Interviewer: The target is an anti-anti-sigma regulatory factor from Methylogaea oryzae: MGFIGRISKFESADKNTLFVRVHSRFDFRLQREFRAACHVRRYRRYVIDLGGIDCIDSAALGMLMLLYRHAGEDRRAIALIQCGSEVLEILRIARFGQFFEIAGLDAPGERSEDRSLCFAV

The starting binder is a nanobody, numbered sequentially along its chain: QVQLVESGGGLVQAGGSLRLSCAASGFTDPILYVAWYRQAPGKEREWVAAIFIEPGSTKYADSVKGRFTISRDNAKNTVYLQMNSLKPEDTAVYYCYVLSDSTYWGQGTQVTVSA

Predicted structure:
Amino acid sequence: MGFIGRISKFESADKNTLFVRVHSRFDFRLQREFRAACHVRRYRRYVIDLGGIDCIDSAALGMLMLLYRHAGEDRRAIALIQCGSEVLEILRIARFGQFFEIAGLDAPGERSEDRSLCFAV
Amino acid sequence: QVQLVESGGGLVQAGGSLRLSCAASGFTDPILYVAWYRQAPGKEREWVAAIFIEPGSTKYADSVKGRFTISRDNAKNTVYLQMNSLKPEDTAVYYCYVLSDSTYWGQGTQVTVSA
């Protein structure tokens, strides 16, 4: 029920996790809304649902990096979920796995079961 | 301690069905989201289906929509993926992904669909 415009947000029952859903486009026009949703308070955990977006730009990548810094520069604090294949490719190229837990890019056990191309870029 | 146990994988002919289970135990924090991912040889892991524990809504990748159903047992902490009308391109290792106080992955269960 927390939908307001292009971003919806909810807190977990224990209030330690902020769940944020971005609808349709994650681009520069969301800077104000994203900051207002995510930067007013500090949560132990952030879950960013990108399953509804068809577009992500460099400003959106910057917004995620600002959230990373706001959350204390802890890779485990922020999870990006529901990413479509095009969004995952952009996040992989940007090497965002070092800053975020990205569902779809994190491998169980992290042995060399993946294509060597994943390591070459 | 936290455990995720996947089961239900196997070998099945095209057009057949399988039901995968992801049983979660040992969680002290609420489970917020459960998803199934899959990875075929030579391909990137891809999201397949998910259920948000509150409010219970489900979502599916376009490639499986209408064929796969994710659901949750009333007993809780077990999530199922019913896979119908299976195709050879569904062949992959299927992983359970659980979001709670952190993220957790199961060990994976093999699904092989023969022509």

What is the site like?

Designer: It is mostly strands and loops. The target's strands offer hydrophobic side chains such as Phe10, Phe19, Val47 and Ile81, along with charged ones such as Arg21, Arg45 and Asp49. Its loops include Ser12 to Asp14, Gln82, and Glu101 to Pro108. Every structure and binding effect here is a computational prediction, with no experimental measurement behind it.

Interviewer: The first round swaps the binder's phenylalanine 52 to tyrosine, in CDR2. What does the phenylalanine touch?

Designer: That is unknown, because the starting design has no reliable pose. The variant is predicted to bind more weakly. It has no reliable pose either, so contacts cannot explain the hydroxyl's effect.

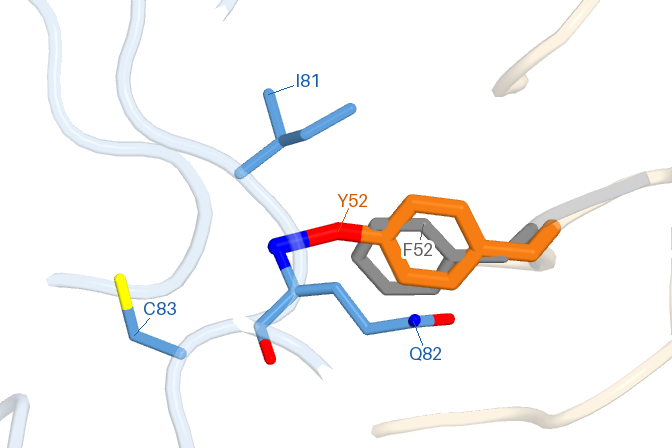
Phenylalanine 52 to tyrosine near target Ile81, Gln82 and Cys83, with the old binder overlaid on the new pose, the old side chain gray, the new one orange and target residues blue. The close-ups each come from a single predicted structure, whose polar contacts are dashed; the text goes by what most predictions agree on, which may be fewer bonds.

Interviewer: What about leucine 32 to threonine, in CDR1?

Designer: Leu32 has no known partners at this stage. The swap is a predicted loss. Threonine is smaller and more polar, but its placement is too uncertain to say whether that is why.

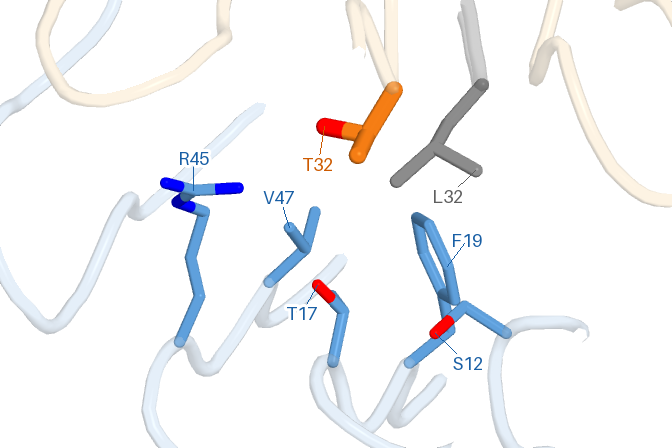
Leucine 32 to threonine, with target Ser12, Thr17 and Phe19.

Interviewer: And tyrosine 97 to histidine, in CDR3?

Designer: The tyrosine's contacts are likewise undefined. Predicted affinity decreases, and the smaller, more polar ring leaves the pose unresolved.

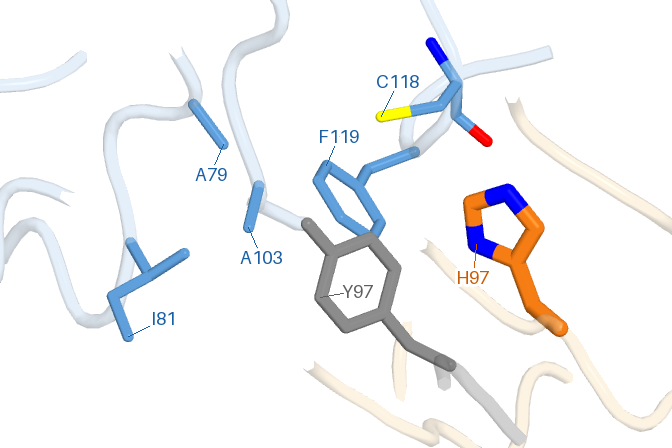
Tyrosine 97 to histidine, with target Ala79, Ile81 and Ala103.

Interviewer: Suppose we take tyrosine 97 to arginine instead.

Designer: From the same starting point, that gives a poorer predicted binder, again without a settled pose. Neither replacement improves on tyrosine, for reasons the structures don't reveal.

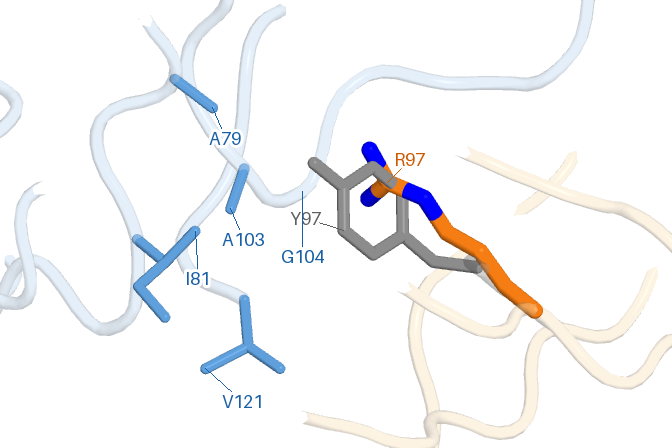
Tyrosine 97 to arginine, with target Ala79, Ile81, Ala103 and Gly104.

Interviewer: How does alanine 50 to leucine fare, in CDR2?

Designer: Ala50 cannot be placed against the target. The variant is expected to be a weaker binder, and the added bulk yields no contacts we can trust.

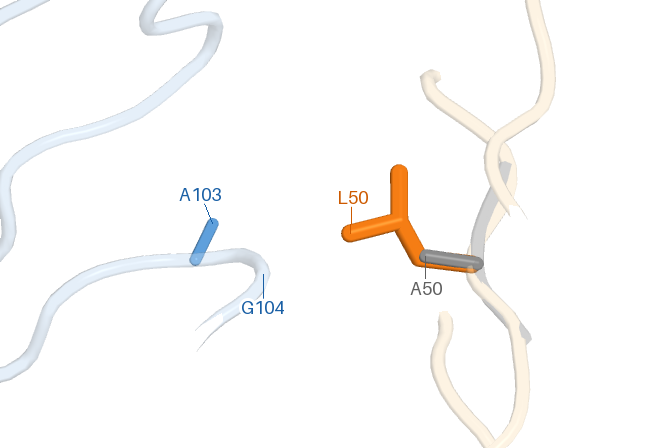
Alanine 50 to leucine near target Ala103 and Gly104, with the old binder overlaid on the new pose.

Interviewer: Next is leucine 99 to valine, in CDR3.

Designer: Leu99 has no assignable partner. Shortening it is a predicted loss, and the binding mode stays uncertain. The starting design remains the current lead.

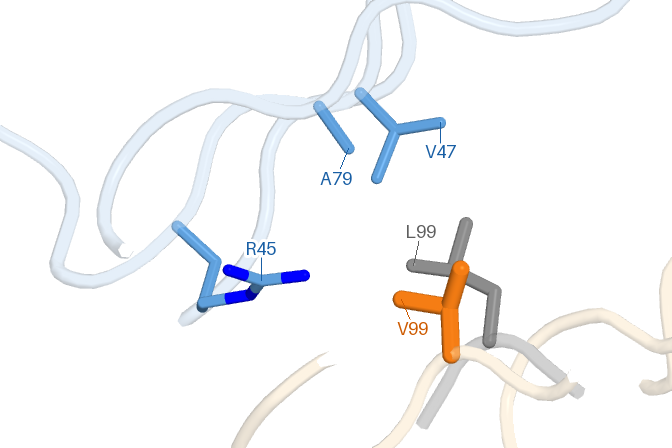
Leucine 99 to valine, with target Arg45, Val47 and Ala79.

Interviewer: And leucine 99 to isoleucine?

Designer: This replaces the same leucine with its isomer. Predicted affinity increases greatly, and the variant becomes the current lead. A well-defined pose appears, with Ile99 resting against the target's Val47. Isoleucine branches next to the backbone, as valine does, but has one more carbon. The fit probably needs both that shape and that reach.

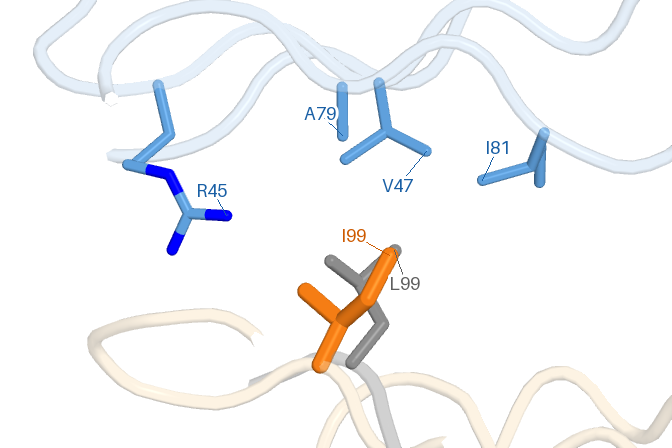
Leucine 99 to isoleucine, with target Arg45, Val47, Ala79 and Ile81.

Interviewer: With Ile99 in place, what does aspartate 101 to tryptophan do?

Designer: The binder's Asp101, in CDR3, makes a backbone hydrogen bond to the target's Arg45. The swap is a large predicted loss, and the pose becomes unreliable. A backbone bond could in principle survive a new side chain, so the bulky ring may disturb the loop, or the negative charge may have been useful near the arginine.

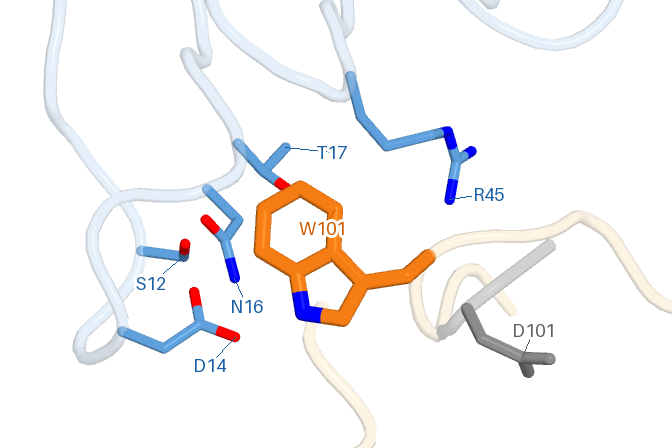
Aspartate 101 to tryptophan, overlaid on the earlier pose, with target Asp14, Thr17 and Arg45.

Interviewer: What happens with tyrosine 97 to isoleucine?

Designer: In the current lead, Tyr97 lies against the target's Ile81 and Ala103. The variant is predicted to bind far more weakly and has no dependable pose. Since histidine and arginine also fell short, this spot seems to favor tyrosine's broad ring over a charge, a smaller ring or a merely hydrophobic chain.

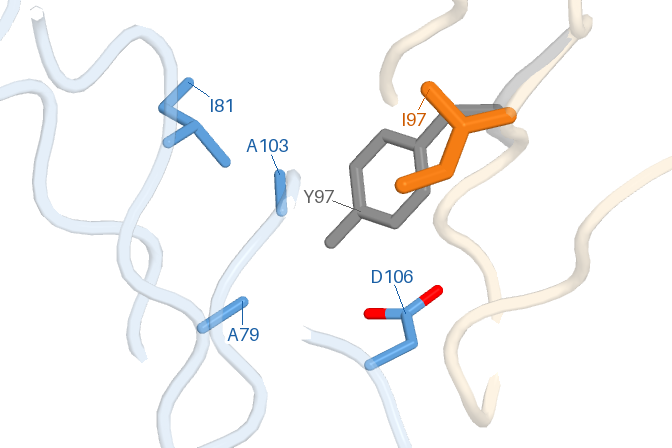
Tyrosine 97 to isoleucine, with target Ala79, Ile81 and Ala103.

Interviewer: How about glutamate 54 to methionine, in CDR2?

Designer: Glu54 only grazes the target's Phe10. Predicted affinity decreases sharply, and the binder can no longer be placed with confidence. Such a light contact doesn't account for so large an effect.

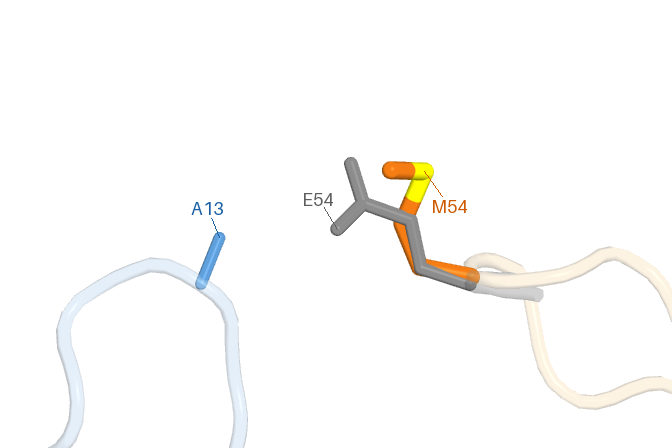
Glutamate 54 to methionine, overlaid on the earlier pose, with target Ala13.

Interviewer: Now threonine 103 to aspartate, in CDR3.

Designer: Thr103 touches the target's Glu101 and hydrogen bonds to it. The variant is a much poorer predicted binder, with no clear pose. Aspartate removes a hydrogen bond donor and would put a negative charge beside the glutamate, so repulsion is a likely cause.

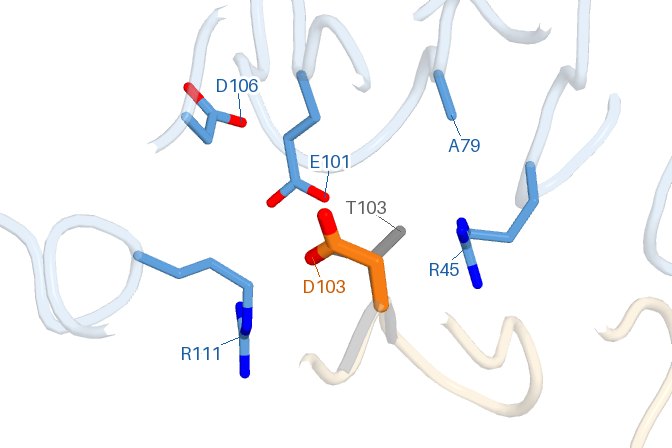
Threonine 103 to aspartate, overlaid on the earlier pose, with target Arg45, Glu101 and Asp106.

Interviewer: And phenylalanine 52 to leucine?

Designer: Phe52 nestles among the target's Phe10, Phe19 and Ile81. The result is expected to be a far weaker binder, and its pose is uncertain. Leucine probably cannot cover that partly aromatic patch as a flat ring does. The earlier tyrosine result suggests that a polar tip is unwelcome too.

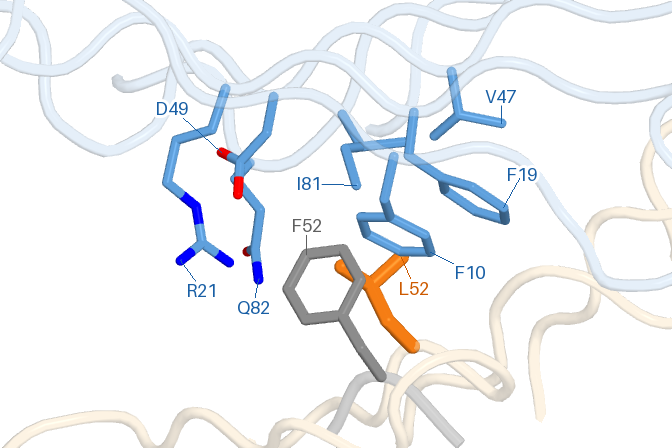
Phenylalanine 52 to leucine, with target Phe10, Phe19 and Ile81.

Interviewer: What comes of tyrosine 33 to lysine, in CDR1?

Designer: Tyr33 leans on the target's Ile81 and Gln82 and hydrogen bonds to the glutamine. This is a large predicted loss, leaving no trustworthy pose. A flexible, charged chain is presumably a poor substitute for a ring beside hydrophobic Ile81.

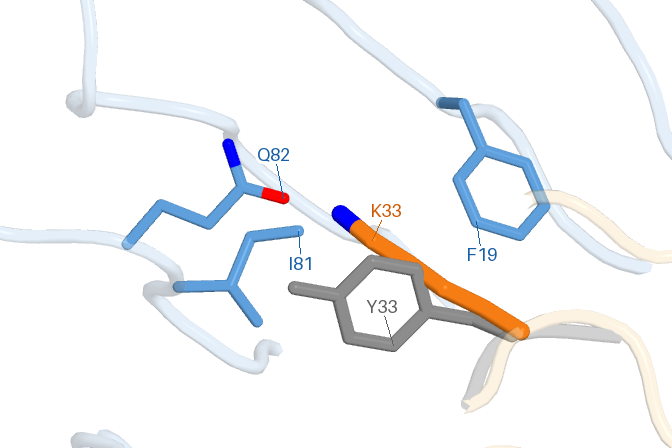
Tyrosine 33 to lysine, overlaid on the earlier pose, with target Phe19, Ile81 and Gln82.

Interviewer: This round takes isoleucine 99 to threonine.

Designer: Ile99 is the contact with the target's Val47. Predicted affinity decreases steeply. Thr99 still reaches Val47, but the binder shifts. Its framework Tyr37 loses a hydrogen bond to the backbone of target Gln82. The binder's own Arg45 loses its contact with target Gly104 and its hydrogen bond to the backbone of target Asp106. Threonine is branched but short and polar, which supports the idea that isoleucine's exact hydrophobic shape seats the wider interface.

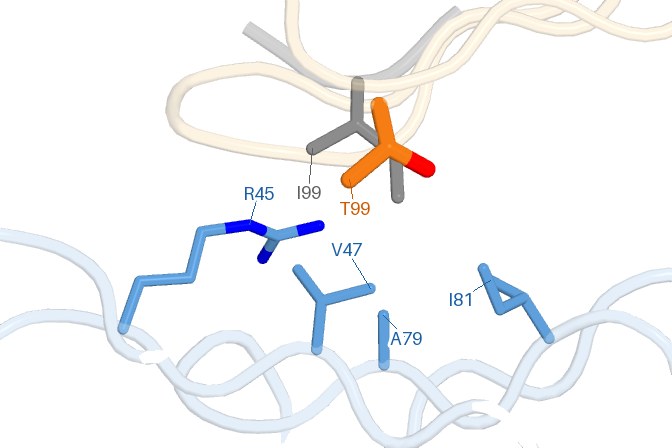
Isoleucine 99 to threonine, with target Arg45, Val47, Ala79 and Ile81.

Interviewer: What about threonine 103 to serine?

Designer: The threonine is still touching and hydrogen bonding to the target's Glu101. The variant is predicted to bind more tightly and becomes the current lead. Ser103 hydrogen bonds to both Glu101 and Arg45 of the target, and elsewhere the binder's Tyr33 gains contact with target Phe19. Unlike aspartate, serine keeps the hydroxyl, and dropping the methyl may free it to reach both partners.

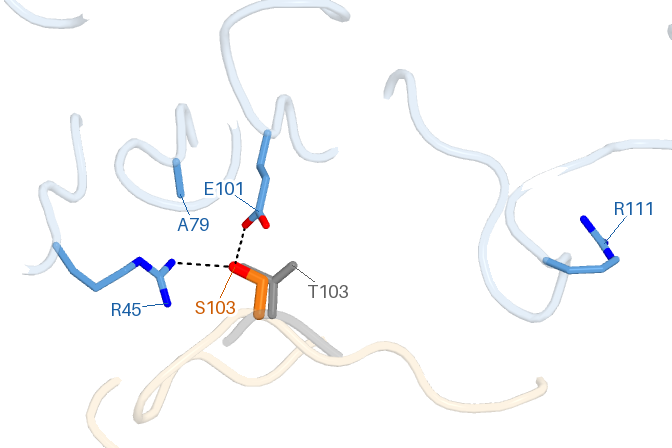
Threonine 103 to serine, with target Arg45, Ala79, Glu101 and Arg111.

Interviewer: On that background, how does proline 55 to glutamate do?

Designer: Pro55, in CDR2, sits against the target's Phe10. The swap is a predicted gain and joins Ile99 and Ser103 in the current lead. Glu55 keeps the Phe10 contact and forms a salt bridge with the target's Arg21. The benefit plausibly comes from adding that charge pair without giving up the packing.

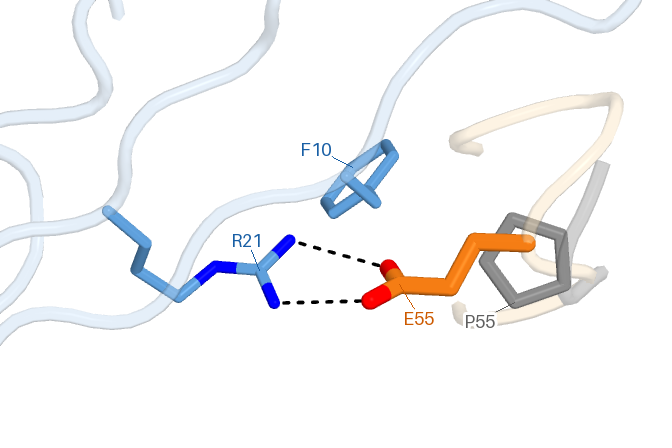
Proline 55 to glutamate, with target Phe10 and Arg21.

Interviewer: And tyrosine 33 to valine?

Designer: Tyr33 now spans the target's Phe19, Ile81 and Gln82, with its hydrogen bond to Gln82. The variant is expected to be a much weaker binder. Val33 reaches only Phe19, and the binder's Phe52 loses touch with target Phe10. A new salt bridge between binder Lys59 and target Asp49 does not compensate. Valine seems too small to cover this surface.

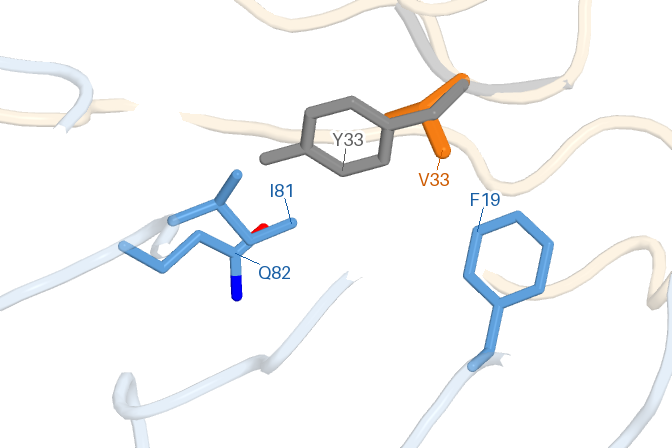
Tyrosine 33 to valine, with target Phe19, Ile81 and Gln82.

Interviewer: What about tyrosine 33 to phenylalanine?

Designer: The tyrosine starts with those same contacts. This is a predicted loss, though milder than with valine. Phe33 keeps the packing against the target's Phe19, Ile81 and Gln82 but cannot make the hydrogen bond. The Lys59 salt bridge to Asp49 appears again, and binder Glu44 comes close to the like-charged target Glu89. With lysine and valine in mind, I infer that the ring does much of the work and the hydroxyl adds to it, although the nearby repulsion may contribute here.

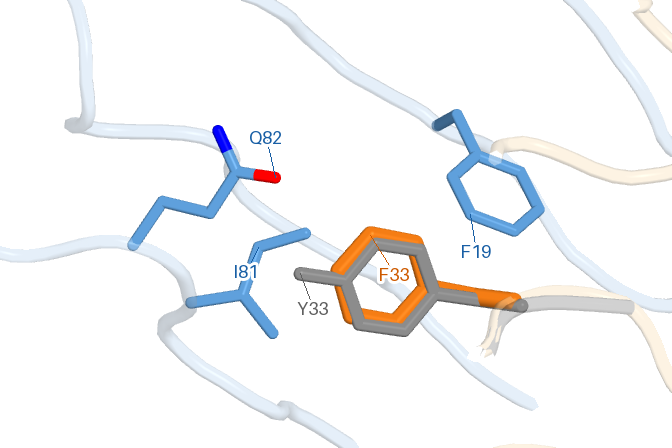
Tyrosine 33 to phenylalanine, with target Phe19, Ile81 and Gln82.

Interviewer: Which design comes out best overall?

Designer: The one combining leucine 99 to isoleucine, threonine 103 to serine and proline 55 to glutamate. It is a far better predicted binder than the start, with a confidently modelled interface. Its sequence is: QVQLVESGGGLVQAGGSLRLSCAASGFTDPILYVAWYRQAPGKEREWVAAIFIEEGSTKYADSVKGRFTISRDNAKNTVYLQMNSLKPEDTAVYYCYVISDSSYWGQGTQVTVSA

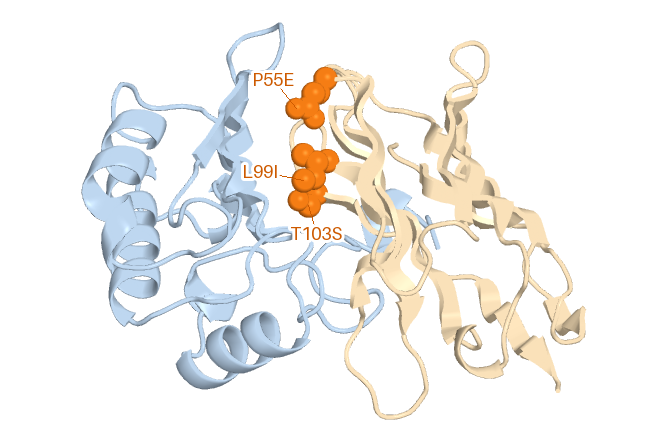
The final complex, with the target pale blue, the binder pale orange and the side chains that differ from the start as orange spheres.

Interviewer: So what does this target want from a binder?

Designer: The predictions favor close-fitting hydrophobic side chains over the target's strands. That means isoleucine at binder position 99 against Val47, phenylalanine at 52 among Phe10, Phe19 and Ile81, and tyrosine at 97 against Ile81 and Ala103. Position 33 favors tyrosine too, for both its ring and its hydrogen bond to Gln82. The binder's Leu32 covers target Ser12, Thr17 and Phe19, while its framework residues Tyr37, Arg45, Trp47 and Trp105 extend the interface over target Gln82, Ala103 and Gly104.

Around that core, the predictions favor matched polar groups: a small hydroxyl at binder position 103 for the target's Arg45 and Glu101, and glutamate at 55 for its Arg21. The binder's Asp101 and Glu54 are best retained, and in the final model Glu54 hydrogen bonds to the backbone of target Ala13.

They disfavor replacing the aromatic residues, putting an acid beside the target's Glu101, or using a shorter, more polar or differently branched side chain at binder position 99.